# Reading antibody swaps against a Ner DNA-binding domain

The target is the Ner winged helix-turn-helix DNA-binding domain-containing protein from Sphingomonadales: MHPEDVKAAIRKRYGTVARFVSVHNLPTSGVSDLFRGRTSARVANAVEKVLVEDAESKHSDSDRRSTATGKGVAAA

Starting antibody Fv (heavy chain HC and light chain LC, each numbered sequentially): VH: EVQLVESGGGLVQPGGSLRLSCAASGFNILIYKIHWVRQAPGKGLEWVARIFSKVNNTNYADSVKGRFTISADTSKNTAYLQMNSLRAEDTAVYYCARLPIPFLPGSDDYWGQGTLVTVSS VL: DIQMTQSPSSLSASVGDRVTITCRASQDISNDLAWYQQKPGKAPKLLIYSASTLASGVPSRFSGSGSGTDFTLTISSLQPEDFATYYCQQLWEFPYTFGQGTKVEIK

Computed backbone of the complex, before any changes:
């Protein structure tokens, strides 16, 4: 298990681990505690979410659509 | 296509052991958590155990702690439930499942068909 | 452990009725609540997650509401295929407890 791979996925999406913690309203040490075996369901769920999102973004890179404005207008 | 297939259920005497398998396809069990949920005949659902393989983290219901062990072989994309010191109250259909991830758009559940474990003299 | 108490334990209703099932958590679980439908001999199927988000492919007559400790599943117009047992589950903390279930019977 490589904690740095998990932290890298977090940083890729949120810039910092601190911002990830803030956005998800998690304890400051929550990510570190998960790797030490101190399991919080909220932290585990948030980490699972970011790992799934990271894996999905790798699959969609080849299908990158150009304009977000077209999408936003259609959704309104 | 996401699928989960349980196997390994059967009839066992009290105090015996069984190992259940949960073969997953269409997603990576390294990334997604895998759960075991059981249902005794005519009863409700009971969550049993969970593994989060990416972070090497497991959790168990109190009723099975010390007797059951959840594990995974990520190279085979398969999770396991080793059940030791079985009791009559462990008699149930055992499901493996990928449960919803809170606040993830498009999050869904996937369940296997279930495998029956009967613990009887 | 967080206890999840469903009410009622069973009910009978006619096609077209509005059905309401409640689930109460023994402590604040925010919105980390899922609802499942289970038909005899089948695995459960997700209806609602995060308290109010409808799962993919689930008919719009199903809706979920609530936060904190009190949650509600509503079927706005009961259909014959909605005969089933319904379970809530909290995903806030381990163990991920289920409610005891609510059996819905069609008159």
């Amino acid at each position: 298990m490589h904690p740095e791979d998990v932290k890298a996925a977090i940083r890729k999406r949120y810039g910092t681990v601190a911002r990830f913690v803030s956005v998800h309203n998690l304890p400051t040490s929550g990510v570190s505690d998960l790797f030490r075996g101190r399991t919080s369901a909220r932290v585990a769920n948030a980490v699972e979410k970011v790992l799934v999102e990271d894996a999905e973004s790798k699959h969609s890179d080849s299908d990158r659509r150009s304009t977000a404005t077209g999408k936003g207008v259609a959704a309104a | 296509e996401v699928q989960l297939v349980e196997s390994g259920g059967g009839l066992v005497q009290p105090g015996g052991s069984l190992r259940l398998s949960c073969a997953a396809s269409g997603f990576n069990i390294l990334i997604y958590k895998i759960h075991w949920v059981r249902q005794a005949p005519g009863k409700g659902l009971e969550w049993v155990a969970r593994i989060f393989s990416k972070v090497n983290n497991t959790n168990y219901a109190d009723s099975v702690k010390g007797r059951f062990t959840i594990s995974a072989d990520t190279s085979k994309n398969t999770a396991y439930l080793q059940m030791n010191s079985l009791r009559a109250e462990d008699t149930a259909v055992y499901y493996c499942a990928r449960l919803p991830i809170p606040f993830l758009p498009g999050s869904d559940d996937y369940w296997g068909q279930g495998t029956l474990v009967t613990v009887s003299s | 452990d967080i206890q999840m108490t469903q009410s009622p334990s069973s009910l009978s209703a006619s096609v077209g009725d509005r059905v309401t099932i409640t689930c109460r958590a023994s402590q604040d679980i925010s919105n980390d609540l899922a609802w499942y439908q289970q038909k005899p001999g089948k695995a459960p199927k997700l209806l609602i997650y995060s308290a109010s988000t409808l799962a993919s492919g689930v008919p719009s007559r199903f809706s979920g509401s609530g936060s904190g400790t009190d949650f509600t599943l509503t079927i706005s117009s009961l259909q014959p295929e909605d005969f089933a047992t319904y379970y809530c589950q909290q995903l806030w903390e381990f163990p991920y407890t289920f409610g005891q279930g609510t059996k819905v019977e069609i008159k």

All structures and binding effects here are computed, not measured.

## HC Y to W at position 32, K to R at position 33

Problem: Is this CDR-H1 mutant predicted to bind worse than the parent sequence?

Solution: Yes, worse. HC W32 still rests on target V52, and HC R33 keeps the hydrogen bonds and salt bridge at target N45 and E48. However, HC I31, F52 and K54 each lose a packing contact, so the added bulk may shift the loops.

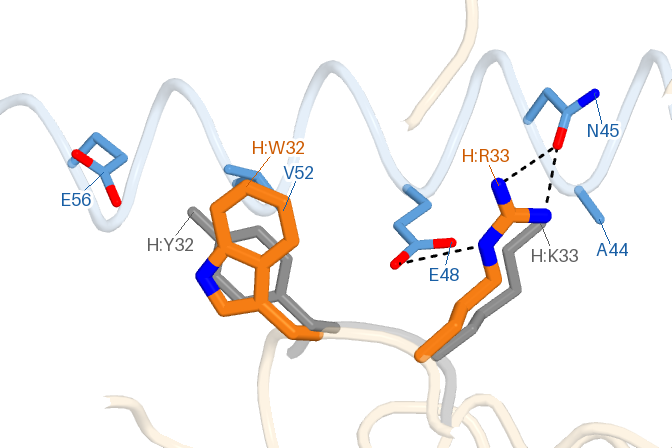
HC Y to W at 32 and K to R at 33 near target N45, E48 and V52, with old side chains gray, new ones orange and target residues blue. Dashes in these pictures mark polar contacts in a single prediction; a bond that most other predictions lack is treated as absent in the text.

## HC K to Q at position 33

Problem: Which is predicted to bind more tightly, mutant or parent sequence?

Solution: The mutant, which becomes the parent sequence. HC Q33 gives up the salt bridge to target E48 but hydrogen-bonds to both N45 and E48. A neutral amide may suit this spot better than a charge, even though HC Q33's gain comes with the loss of LC L91's bond to target N45.

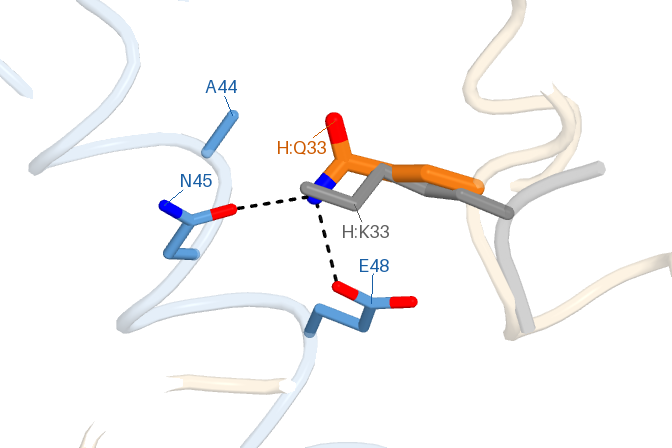
HC K to Q at 33, with target A44, N45 and E48.

## HC F to D at position 52, P to I at position 102

Problem: Do these swaps damage the modelled interface?

Solution: Yes, binding likely suffers. In CDR-H2, HC F52 covers target A44, V47, E48 and L51, whereas D52 holds no stable contact. In CDR-H3, HC I102 adds a backbone hydrogen bond to target N45. Losing the ring is the plausible cost, though neither swap is isolated.

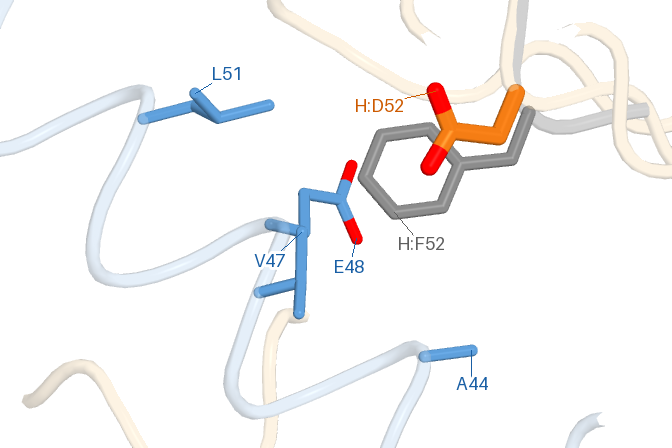
HC F to D at 52, with target A44, V47, E48 and L51.

## HC Y to N at position 32

Problem: Good idea or bad idea for binding?

Solution: Bad idea; predicted binding drops. HC Y32 packs against target V52, while the shorter N32 only grazes V52 and E48, probably lacking the reach.

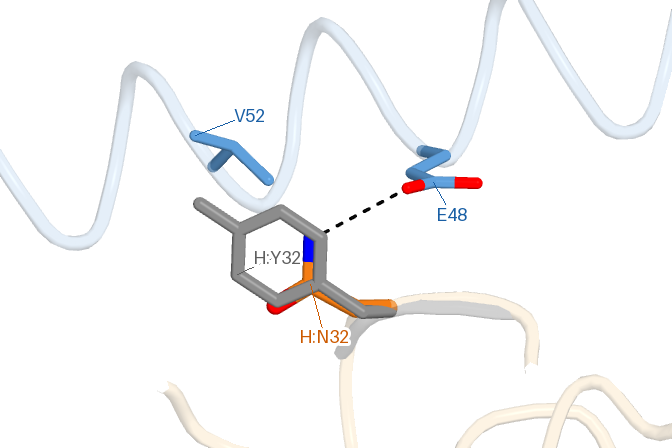
HC Y to N at 32, with target E48 and V52.

## HC P to L at position 102

Problem: Is this mutant expected to bind worse than the parent sequence?

Solution: Yes, worse. HC L102 loses proline's contact with target N45, and HC I31 and Y32 slip off target V52. Leucine may alter how the loops sit.

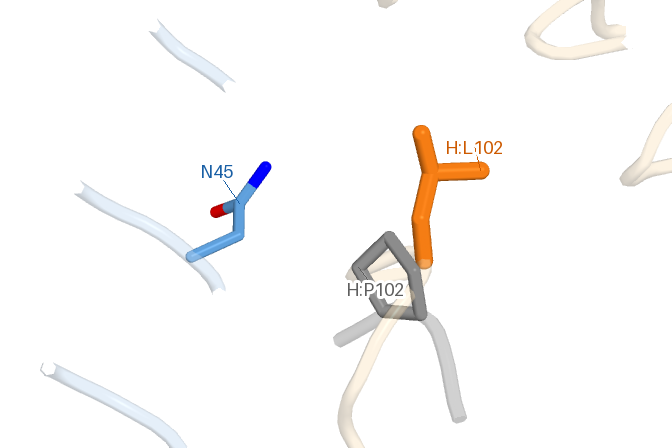
HC P to L at 102, with target N45.

## HC V to M at position 55

Problem: Which should bind more tightly, mutant or parent sequence?

Solution: Neither; the predictions look equivalent, so the parent sequence stays. In CDR-H2, HC V55 touches target L34 and F35. Flexible methionine also reaches V6 and V47 in this greasy patch, but packing is lost elsewhere.

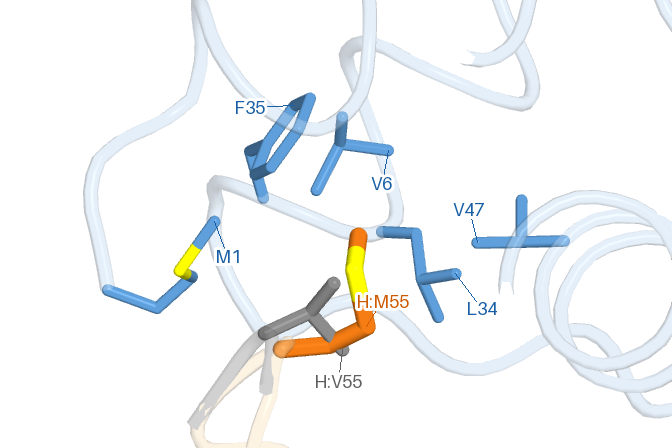
HC V to M at 55, with target V6, L34, F35 and V47.

## HC I to D at position 31, V to I at position 55

Problem: Does this pair harm the modelled interface?

Solution: Yes, binding likely suffers badly. HC I55 keeps valine's partners, but D31 in CDR-H1 abandons isoleucine's packing on target L51 and V52. An acid beside these nonpolar residues and target E48 may be responsible, although the swaps come together.

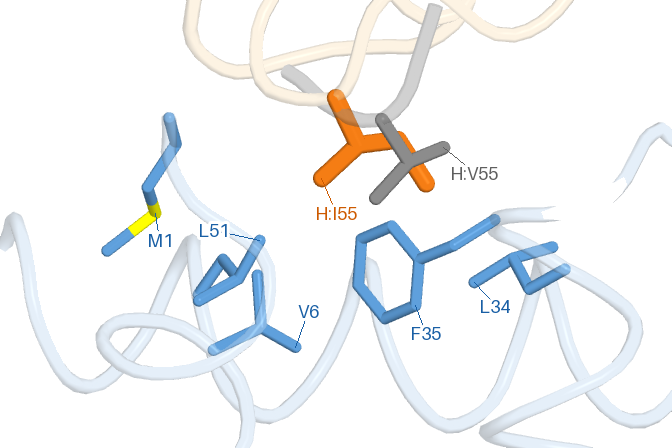
HC V to I at 55, with target V6, L34, F35 and L51.

## HC V to Y at position 55

Problem: Good or bad for binding?

Solution: Bad; predicted binding drops sharply. HC Y55 adds target V6, V47 and L51 to valine's partners, so contacts alone don't explain it. Perhaps the patch accommodates a rigid, hydroxyl-bearing ring poorly.

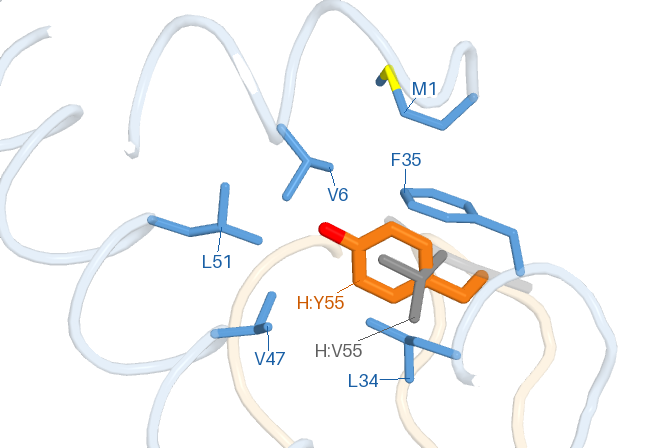
HC V to Y at 55, with target V6, L34, F35, V47 and L51.

## HC Y to R at position 32, LC Y to F at position 96

Problem: Is this mutant predicted to bind worse than the parent sequence?

Solution: No, it's better, and both swaps carry forward. HC R32 retains target V52 and adds packing and a salt bridge with E48. In CDR-L3, LC F96 stays on target A41 but lacks the hydroxyl that bonded to N45. The salt bridge plausibly helps, though this pair cannot prove it.

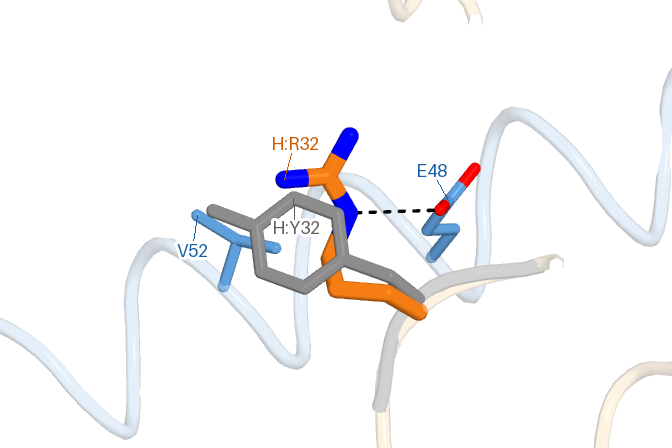
HC Y to R at 32, with target E48 and V52.

## HC Q to Y at position 33

Problem: Which is predicted to bind more tightly, mutant or parent sequence?

Solution: The parent sequence, by far. HC Y33 packs against target A44 and E48 but forfeits glutamine's side-chain hydrogen bonds to N45 and E48. HC F52 also loses target A44 and E48, suggesting crowding.

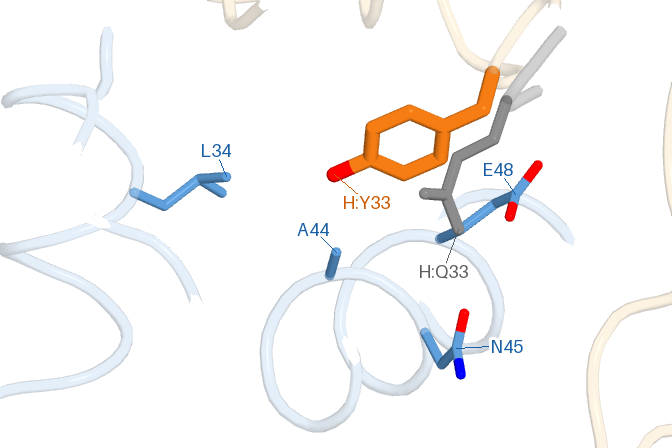
HC Q to Y at 33, with target A44, N45 and E48.

## HC F to Y at position 52, LC F to L at position 94

Problem: Do these swaps hurt the modelled interface?

Solution: Yes, binding likely suffers greatly. HC Y52 gains a hydrogen bond to target E48's backbone but loses L51. In CDR-L3, LC F94 lies against target T39 and A41, while L94 merely brushes A41. Either loss could matter.

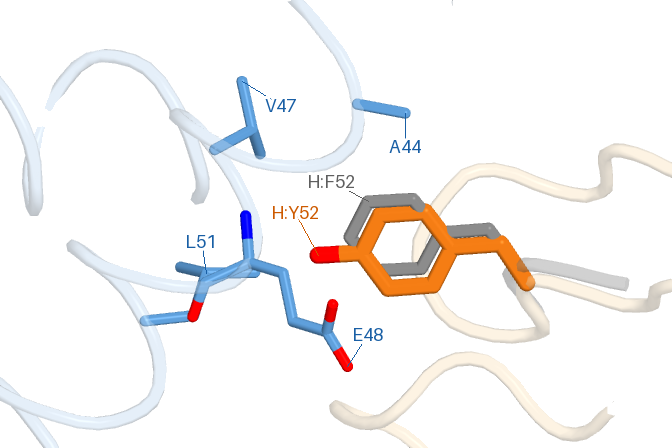
HC F to Y at 52, with target A44, V47, E48 and L51.

## HC N to R at position 59, LC F to L at position 94

Problem: Good idea or bad idea?

Solution: Bad idea; predicted affinity falls. In CDR-H2, HC R59 trades packing on target T39 for a hydrogen bond to its backbone. LC L94 again makes little contact. Its presence in both weakened mutants suggests, without proving, that the ring matters.

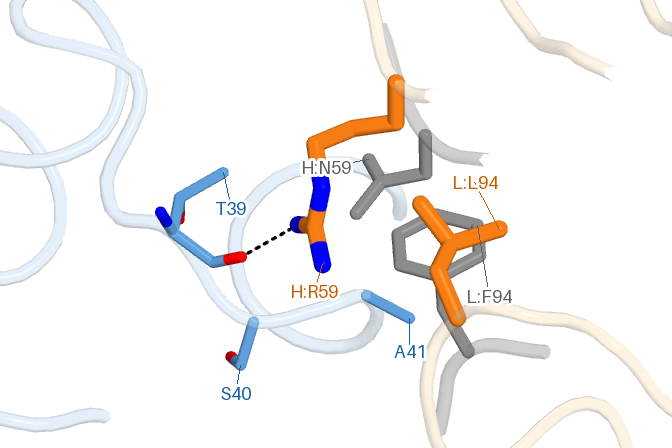
HC N to R at 59 and LC F to L at 94, with target T39, S40 and A41.

## HC K to R at position 54, P to M at position 102

Problem: Is this mutant expected to bind worse than the parent sequence?

Solution: No, they're comparable, and neither swap is kept. In CDR-H2, HC R54 holds target V6 and L51 but drops lysine's salt bridge to D5. HC M102 leaves target N45 and skims K49. Neither lost contact seems essential here.

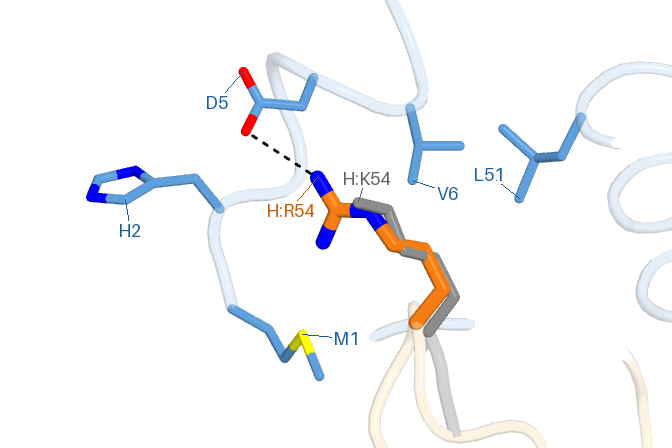
HC K to R at 54, with target D5, V6 and L51.

## HC R to Y at position 50

Problem: Which should bind more tightly, mutant or parent sequence?

Solution: Neither; the predictions are about level, so the swap is left behind. HC R50 in CDR-H2 hardly reaches target T39 and A44. Tyrosine settles against A44, but this small contact apparently adds little.

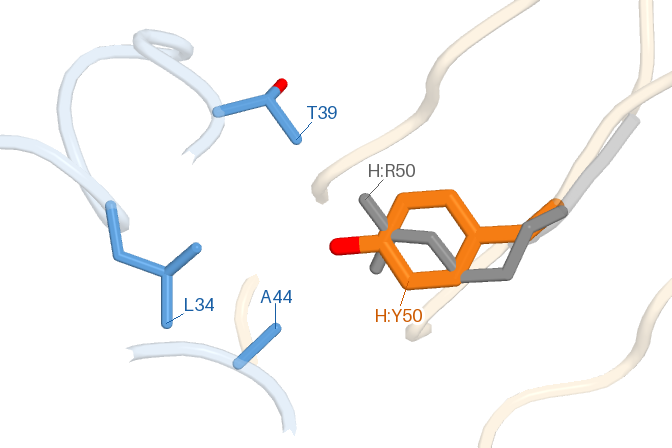
HC R to Y at 50, with target L34, T39 and A44.

## LC F to G at position 96

Problem: Does this swap damage the modelled interface?

Solution: No, binding likely holds, and the parent sequence stands. Glycine gives up the ring's contact with target A41, while LC F94 picks up target S40 and A44, perhaps compensating.

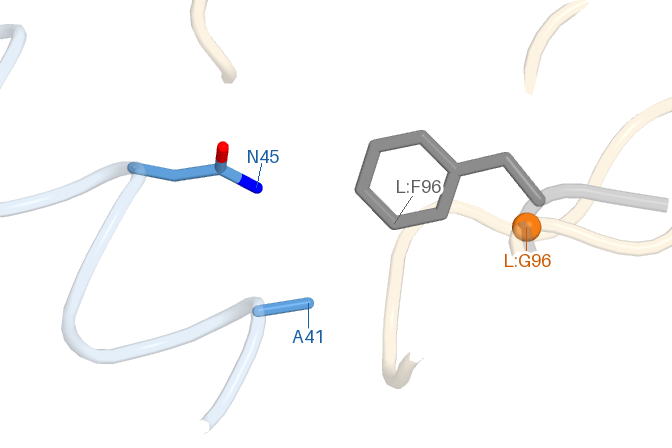
LC F to G at 96, with target A41 and N45.

## HC R to Y at position 32, N to G at position 56

Problem: Good or bad for binding?

Solution: Bad; predicted binding drops. HC Y32 keeps target V52 but loses the salt bridge to E48, and G56 in CDR-H2 nearly lets go of target M1. This supports a role for arginine, though glycine may share the blame.

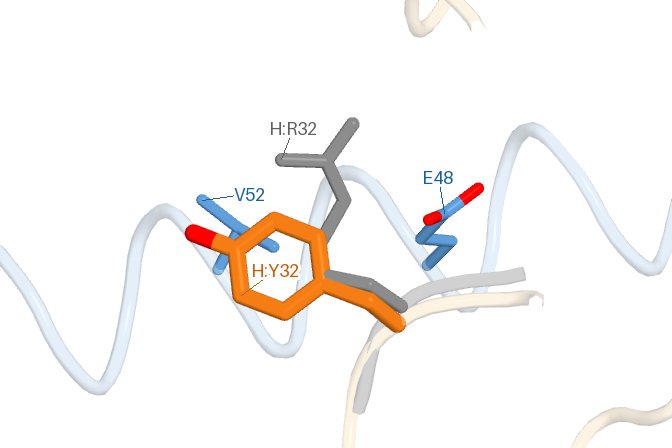
HC R to Y at 32, with target E48 and V52.

## HC I to H at position 101

Problem: Is this mutant predicted to bind worse than the parent sequence?

Solution: No, they're comparable, so isoleucine stays. In CDR-H3, HC I101 lies along target E48, K49 and V52. Histidine keeps E48 and trades the others for packing and a hydrogen bond at N45, apparently an even exchange.

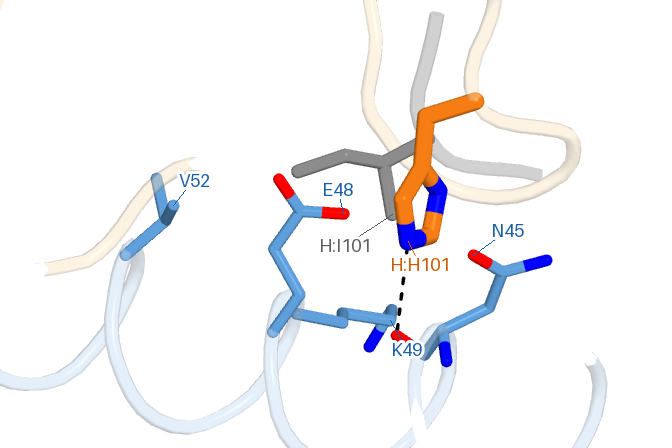
HC I to H at 101, with target N45, E48, K49 and V52.

## What this target wants

The best design carries HC Y to R at position 32, HC K to Q at position 33 and LC Y to F at position 96. Its predicted binding is far better than the starting design's, with moderate confidence in the modelled interface.

Final sequence: VH: EVQLVESGGGLVQPGGSLRLSCAASGFNILIRQIHWVRQAPGKGLEWVARIFSKVNNTNYADSVKGRFTISADTSKNTAYLQMNSLRAEDTAVYYCARLPIPFLPGSDDYWGQGTLVTVSS VL: DIQMTQSPSSLSASVGDRVTITCRASQDISNDLAWYQQKPGKAPKLLIYSASTLASGVPSRFSGSGSGTDFTLTISSLQPEDFATYYCQQLWEFPFTFGQGTKVEIK

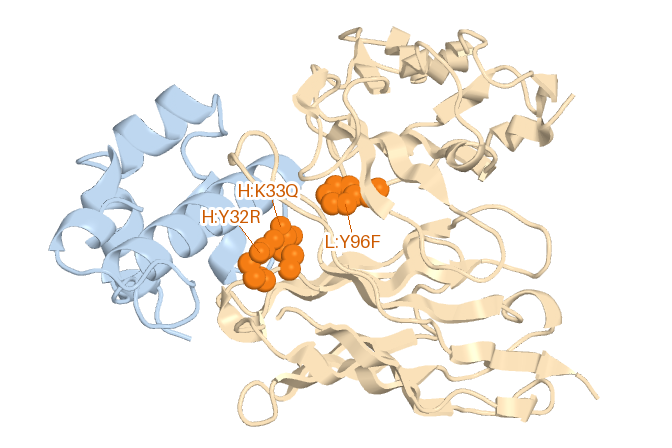
The final complex, with the target pale blue, the binder pale orange and changed side chains as orange spheres.

The predictions favor polar partners for the target helix bearing N45 and E48: an amide at HC 33 that bonds to both, and probably arginine at HC 32 to pair with E48.

Around these, they favor nonpolar packing: HC I31 on target L51, HC F52 across target A44 to L51, valine or methionine at HC 55 against target L34 and F35, and LC F94 on target T39 and A41. The evidence for HC 31, HC 52 and LC 94 comes only from paired swaps. HC 50, HC 101 and LC 96 tolerate the replacements tried.

They discourage tyrosine at HC 33 or 55, asparagine at HC 32, leucine at HC 102 and, less certainly, acids against the target's nonpolar surface. Extra contacts alone do not mean tighter predicted binding.